Designing a minibinder against a YbjN domain-containing protein

The target is a YbjN domain-containing protein from the Erythrobacter/Porphyrobacter group.

Target sequence: MVRLMNAIACLLFLSLSCQAHARNSAEVISASNPAGMVITLLNMGFNPELTTDPVGDPLIISRSNGGVFSVFFFGCNETTHDACQSIRLQVGYDRAKPWNPVEAMQLSAEYPFLAVRLDQEGDPFVHWDLYLGEGIPETVFVRNVRAFEKSVTLAAELVYAEEKADAAE

Starting binder: MSIEDIQKASDKMVGRTVKGKRIIMVLVFGLKDEEGREMALVLVWYEQDGKLRLKEAVVPKEEFAKDVEKNQLRTLKLVD

The two are predicted to dock like this:
């Protein structure tokens, strides 16, 4: 599990954290600063990677031992692909069979900080959008990401429950 | 195959159309599951019916590598 590597990372984070906290505008998270968001995700214990999507907008892939989620950026300048205003936290699932839309809709009703959609093949995407504007407090960002992560973990059992029951038979 | 080799092979699929889905971009990231199995996170953007769409999945690395060697995306259900 990636948590086993935290001892080495903790030593490195202690020295870096002193410098970062002293500078402190890091207490605000915005979509216009994807690099700053990467730092916050690192401090939360994820392994984020900043890249770009097909149109050039920022994209963060945030990995951990137990899962992965993507951060998509919206409201970006169409030419420079910066100054983005909002993000989407997202996890996609790949079912063997199309999922029942009524069951998919129940995820949003049962779990907070989680919306669901089905693609044309009936595979679910779960996501949560945050409008960041000029920035939100880092603690608010962290709580939204943790809430999303927790709901996704619990919801994953429902996404695959039917297929697991069928395979066991 | 390394992730870099798989990414390079996946790049060759850009521009191909599969069942009305024109491949725009493929990103491949390596990871391991709890049991140490080699996995890949794969994101495929494609255009269909004038709209940009995304297929995203975590799949066994070796199975996806076999797909891209055959110019296929069957592990993501983007089949010919």

All structures and binding effects described here come from calculation rather than experiment.

The first design carries G30P+E56Q, and predicted affinity decreases relative to the starting binder, which remains the reference. Originally, binder Gly30 grazes target Arg63, and binder Glu56 hydrogen bonds to target Gln90. The mutant cannot be placed reliably on the target. Proline may distort the binder's second strand, or its fourth strand may need the glutamate, but the two effects cannot be separated.

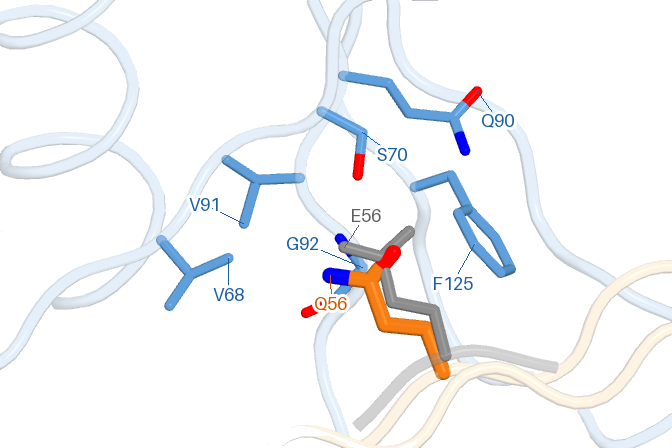
E56Q is shown with the old side chain in gray, the new one in orange, and target residues including Ser70, Gln90 and Phe125 in blue. These views use one predicted model apiece and draw its polar contacts as dashes; only those that persist from model to model count as bonds in the text.

L41Y+K77N leaves predicted affinity about the same and is not kept. On the binder's third strand, Tyr41 preserves leucine's packing against target Ile61 and Val68 and adds a hydrogen bond to Ser70. In a binder loop, Asn77 gives up lysine's salt bridges to target Asp94 and Asp123 and its hydrogen bond to the Arg95 backbone. A gain at one site may be cancelling a loss at the other.

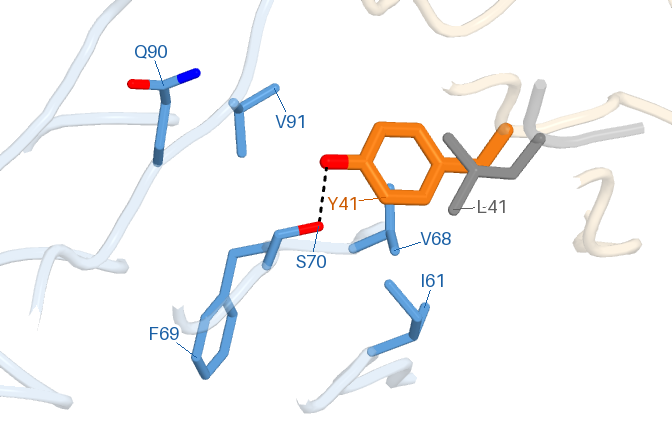
L41Y is shown near target Ile61, Val68 and Ser70.

The calculation disfavors L54F. Leu54, on the binder's fourth strand, rests against target Phe72. Two aromatic rings can pair well, but this design yields no trustworthy bound structure. The larger, more rigid phenylalanine may not fit the space that leucine occupies, and leucine stays.

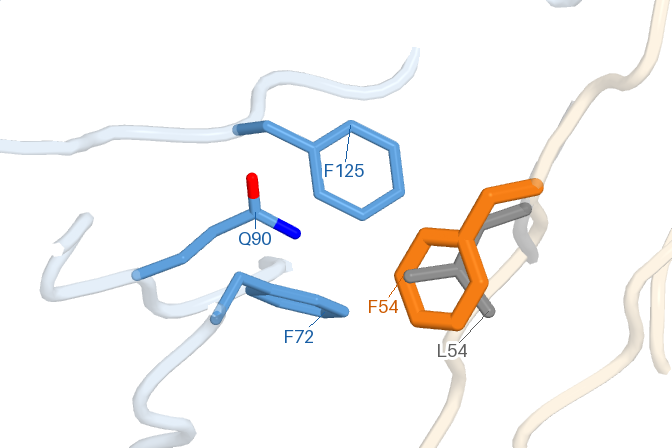
L54F is shown with target Phe72, Gln90 and Phe125.

With L31F, predicted affinity increases greatly. Leu31, on the binder's second strand, only brushes target Arg63, whereas Phe31 lies against Arg63, Gly67 and Val68. A broad, flat ring plausibly covers this patch better, since glycine leaves the backbone exposed and arginine offers a long surface to lean on. Elsewhere, binder Ile24 and Glu34 gain packing against target Pro54 and Gly66, respectively, and a backbone hydrogen bond joins binder Val58 to target Gly92. This design becomes the reference.

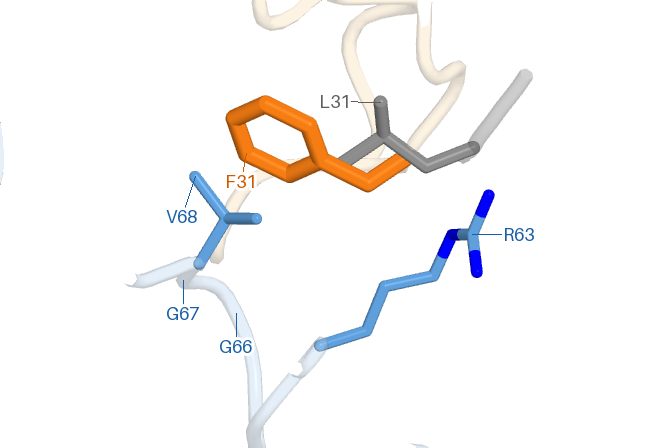
L31F is shown beside target Arg63, Gly67 and Val68.

E34Y+K77E is strongly disfavored by the calculation and is discarded. In a binder loop, Tyr34 sits against target Gly66 as glutamate did. Binder Lys77, however, trades its salt bridges with target Asp94 and Asp123 for a negative charge close to both. Repulsion is a likely cause of the decline, although a cost from the tyrosine cannot be excluded.

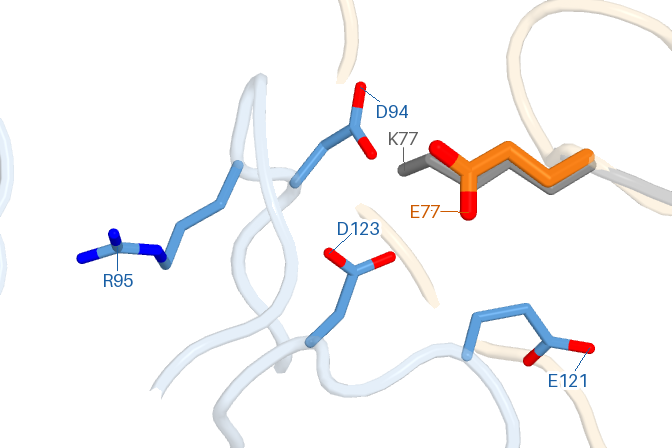
K77E is shown among target Asp94, Arg95, Glu121 and Asp123.

Predicted affinity increases with E34K, which joins the reference. Binder residue 34 contacts target Gly66 both before and after, so the contacts do not explain the gain. One possibility is that a positive charge is more welcome than a negative one near this generally acidic target.

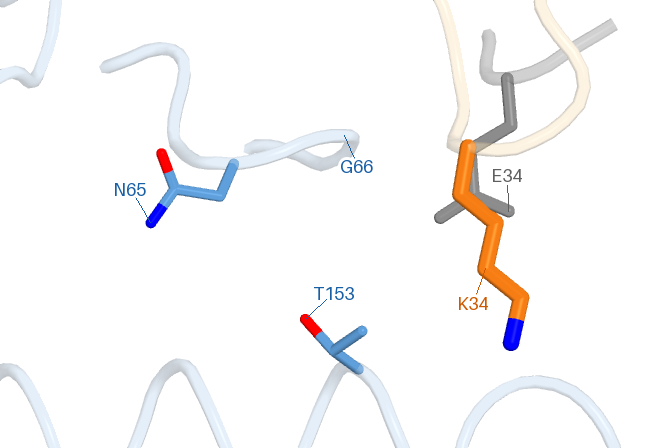
E34K is shown near target Asn65, Gly66 and Thr153.

The calculation favors D5E+M25K, and both mutations are carried forward. Position 5, in the binder's first helix, has no consistent target contact in either form. On the second strand, Met25 lies against target Asp53 and Pro54, while Lys25 retains the Pro54 contact and hydrogen bonds to the target backbone at Thr52. Lysine can pack with its carbon chain and bond with its tip, making M25K the more plausible contributor, though it is not tested alone.

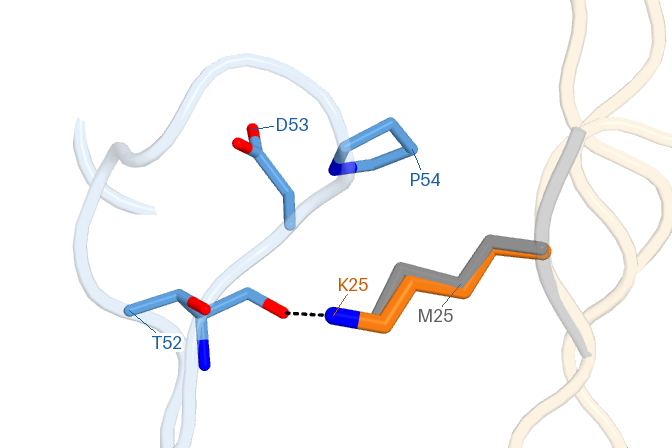
M25K is shown alongside target Thr52, Asp53 and Pro54.

L27V decreases predicted affinity, so the reference keeps leucine. From the binder's second strand, Leu27 lightly touches target Thr51, Thr52, Leu59 and Ile61, but the shorter valine reaches only Ile61. Binder Leu43 also loses its packing against target Phe72, and binder Glu56 loses hydrogen bonds to target Ser70 and Gly92, although binder Lys25 gains one to target Thr52. Leucine's light contacts may help seat the surrounding interface.

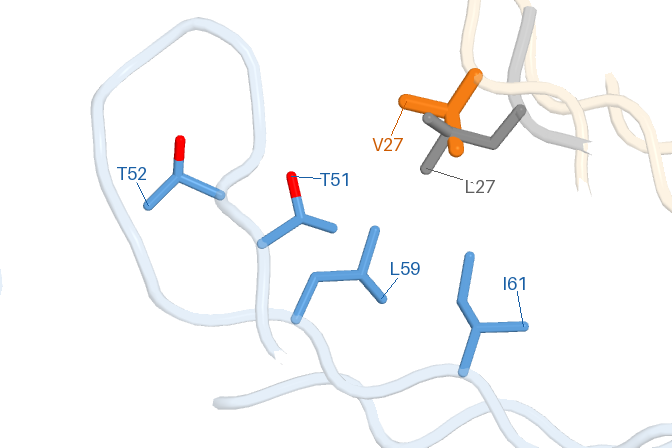
L27V is shown with target Thr51, Thr52, Leu59 and Ile61.

For K21L, predicted affinity is essentially unchanged, and the mutation is set aside. Lys21, on the binder's second strand, forms a salt bridge with target Glu121, while leucine finds no lasting partner. Binder Val79 picks up contacts with Glu121, and binder Glu56 and Val58 lose theirs with target Gly92. Either these changes balance, or this salt bridge contributes little.

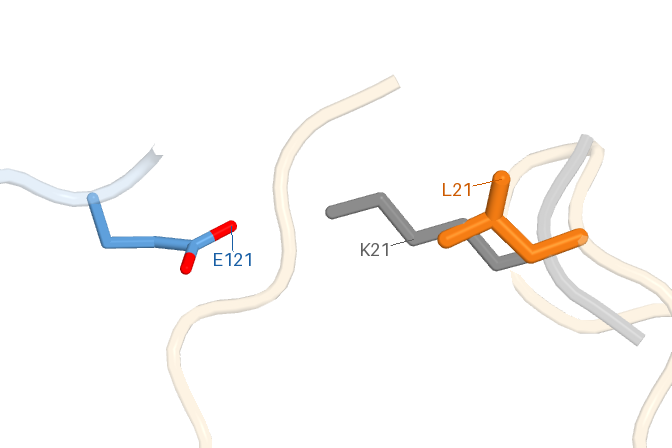
K21L is shown with target Glu121.

T75Y is neither favored nor disfavored by the calculation. Thr75, in the binder's third helix, only skims target Asp94, and tyrosine does the same. The added bulk apparently finds no useful surface to cover, and the reference keeps threonine.

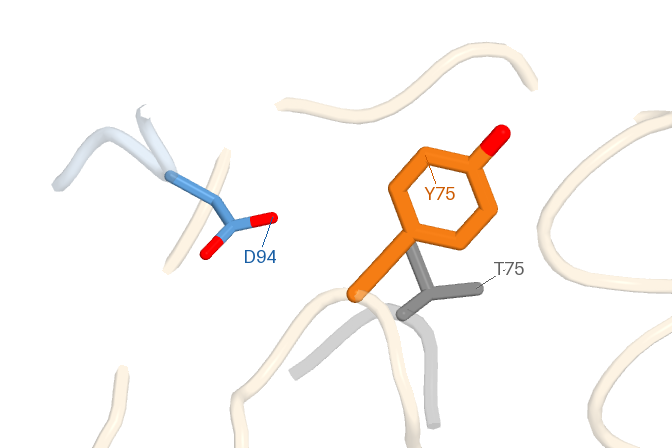
T75Y is shown near target Asp94.

With E56G, predicted affinity decreases sharply. In the reference, binder Glu56 hydrogen bonds to target Ser70, Gln90 and the Gly92 backbone, while fitting against Val91, Gly92 and Phe125. Glycine retains just a faint contact with Phe125. Binder Leu43 also loses its packing against target Phe72, and binder Val58 its backbone bond to target Gly92. Removing the side chain probably empties a well-matched polar site, and glycine's flexibility may loosen the strand too. Glu56 stays.

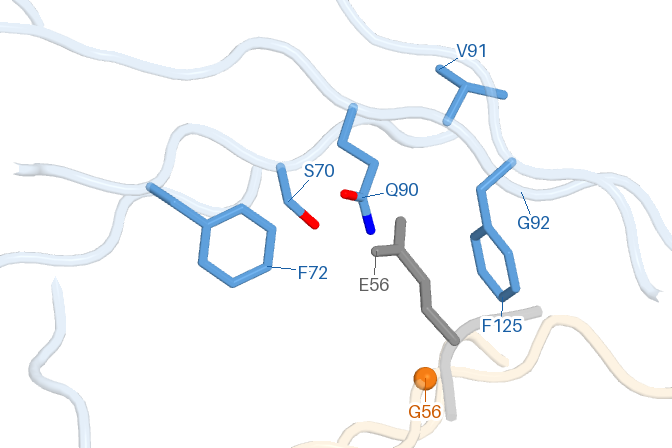
E56G is shown among target Ser70, Gln90, Gly92 and Phe125.

The calculation strongly disfavors K34I, which is dropped. In the model of the current reference, binder Lys34 forms a salt bridge with target Glu157, a contact not seen when the lysine is first introduced. Isoleucine lies against target Gly66 but has no charge to offer. This suggests that packing alone cannot replace what lysine provides in this loop.

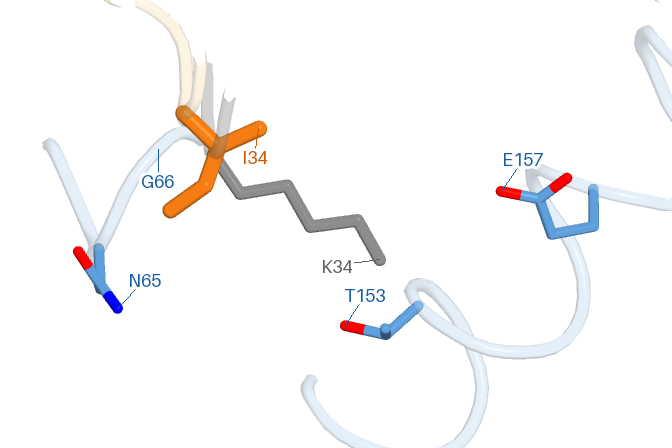
K34I is shown with target Gly66, Thr153 and Glu157.

F31Q brings a large decrease in predicted affinity. Binder Gln31 still contacts target Val68 and adds a hydrogen bond to the Ser64 backbone, but the ring's packing against Arg63 and Gly67 is gone. So is the backbone bond between binder Val58 and target Gly92. Broad coverage of this patch appears to be worth more than a new polar contact, and Phe31 is retained.

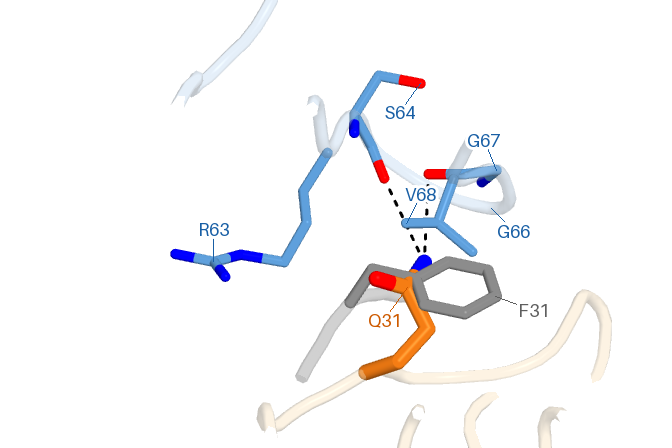
F31Q is shown beside target Arg63, Ser64, Gly67 and Val68.

Predicted affinity decreases steeply with K34N, leaving the reference as it is. The short, neutral asparagine loses the salt bridge to target Glu157 and hardly reaches Gly66. Both a polar and a hydrophobic replacement now fall well short of lysine, which points to its positive charge and reach. That account may be incomplete, since the gap between lysine and glutamate, in an earlier reference, is smaller.

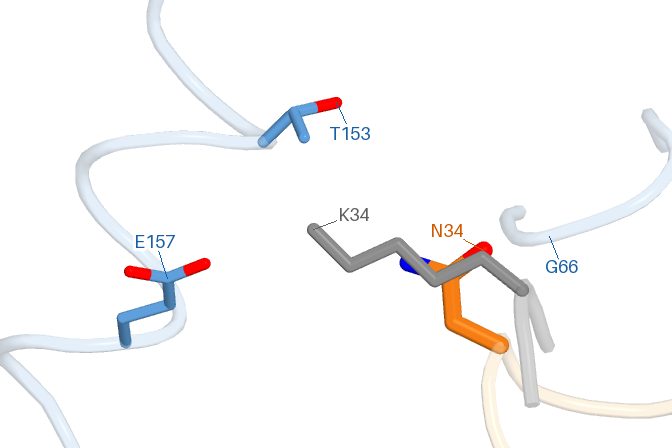
K34N is shown near target Gly66, Thr153 and Glu157.

G30E makes no appreciable difference to predicted affinity and is not adopted. Binder residue 30 hydrogen bonds to target Arg63 through its backbone in both designs. That bond needs no particular side chain, which may explain why glutamate is tolerated. The earlier proline constrains the backbone itself and is a different kind of change.

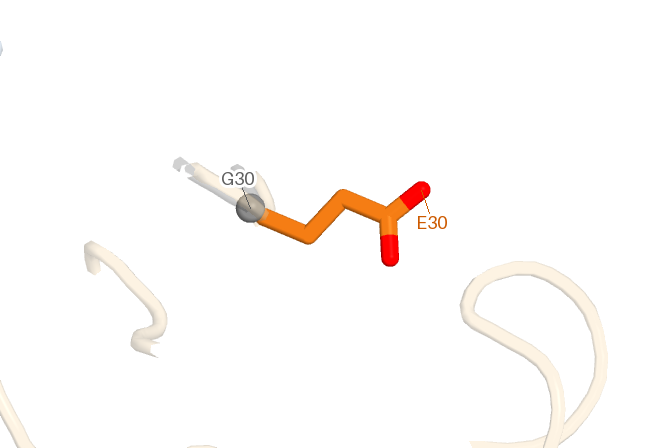
G30E is shown with no target residue close enough to be drawn.

With L52M+R53I, predicted affinity holds roughly steady, and neither mutation is kept. Both sit on the binder's fourth strand. Methionine takes over leucine's hydrophobic contact with target Pro54, while isoleucine, like arginine, makes only glancing contact with target Gln120. The similar contacts fit the similar outcome.

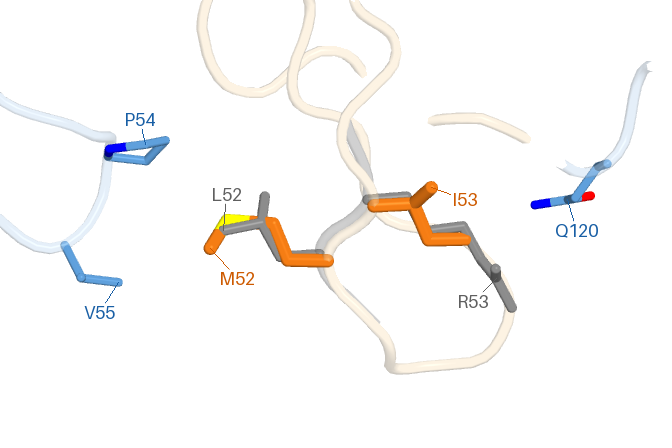
L52M+R53I is shown with target Pro54, Val55 and Gln120.

Q72V is favored by the calculation and becomes part of the reference. Neither glutamine nor valine at this position in the binder's third helix contacts the target consistently. Elsewhere, binder Arg53 gains a hydrogen bond to target Gln120, while binder Leu43, Glu56 and Val58 lose contacts with target Phe72, Ser70 and Gly92, respectively. These shifts do not readily explain the gain, which may arise indirectly from how the helix settles within the binder.

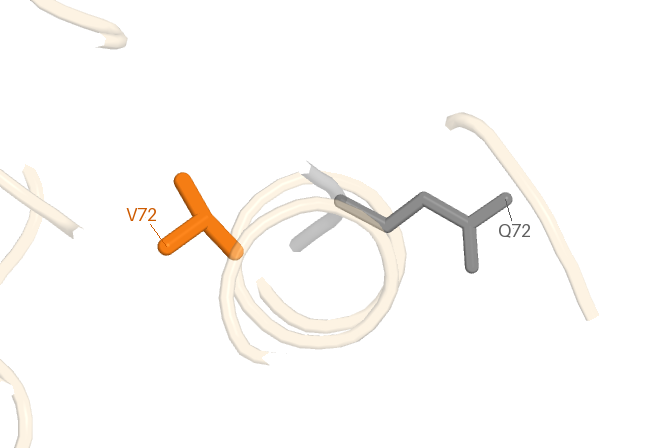
Q72V is shown with the old binder laid onto the new pose and no target residue near enough to be drawn.

F31Y leaves predicted affinity much where it is, so Phe31 stays. Binder Tyr31 covers the same target residues, Arg63, Gly67 and Val68, and binder Val58 gains a contact with target Tyr93. Taken with the poorer results for leucine and glutamine, this suggests that the aromatic ring is what matters and that the hydroxyl adds little.

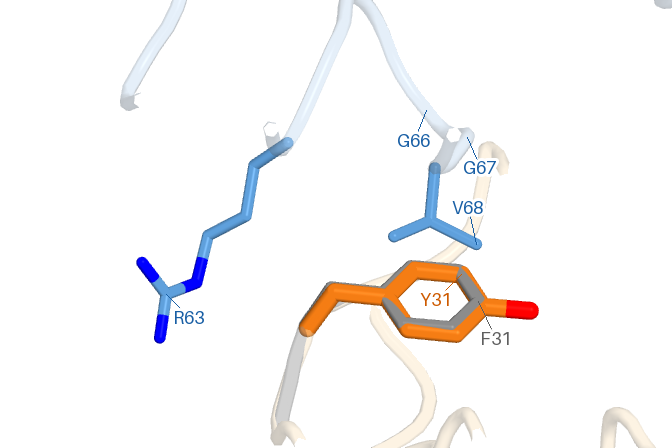
F31Y is shown beside target Arg63, Gly67 and Val68.

The best design overall carries D5E+M25K+L31F+E34K+Q72V. Its predicted affinity is far higher than that of the starting binder, and its interface is modelled with confidence.

Final binder: MSIEEIQKASDKMVGRTVKGKRIIKVLVFGFKDKEGREMALVLVWYEQDGKLRLKEAVVPKEEFAKDVEKNVLRTLKLVD

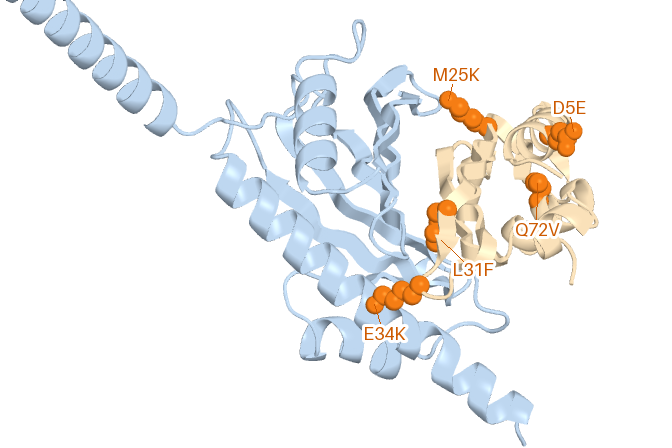
The whole final complex is shown with the target in pale blue, the binder in pale orange, and the side chains that differ from the start as orange spheres.

Against this target, the predictions favor a binder whose strands combine close packing with well-placed polar groups. The clearest preferences are an aromatic ring at binder position 31, over target Arg63, Gly67 and Val68, and glutamate at binder position 56, bonding to target Gln90 and Gly92. Lysine is the preferred residue of those tried at binder position 34, although its salt bridge to target Glu157 is absent from the final model. Leucine suits binder positions 27 and 54, and valine is favored at 72 for reasons that remain unclear.

The models also place positive side chains by the target's acidic residues, with binder Lys55 meeting target Asp119, Glu121 and Asp123, and binder Lys77 pairing with Asp123. Binder Lys25 bonds to the target backbone, while binder Phe29 and Trp45 cover the surface around target Ile61 and Pro54. The evidence here is weaker, because positions 25 and 77 change only in pairs of mutations, and 29, 45 and 55 are never varied.

The predictions argue against removing the binder's ring at 31, replacing Lys34 with a neutral residue, stripping the side chain from 56, shortening Leu27 or enlarging Leu54. Proline at 30 and a negative charge at 77 are also suspect. Swaps that merely reproduce an existing contact, as at binder positions 52, 53 and 75, bring no predicted benefit.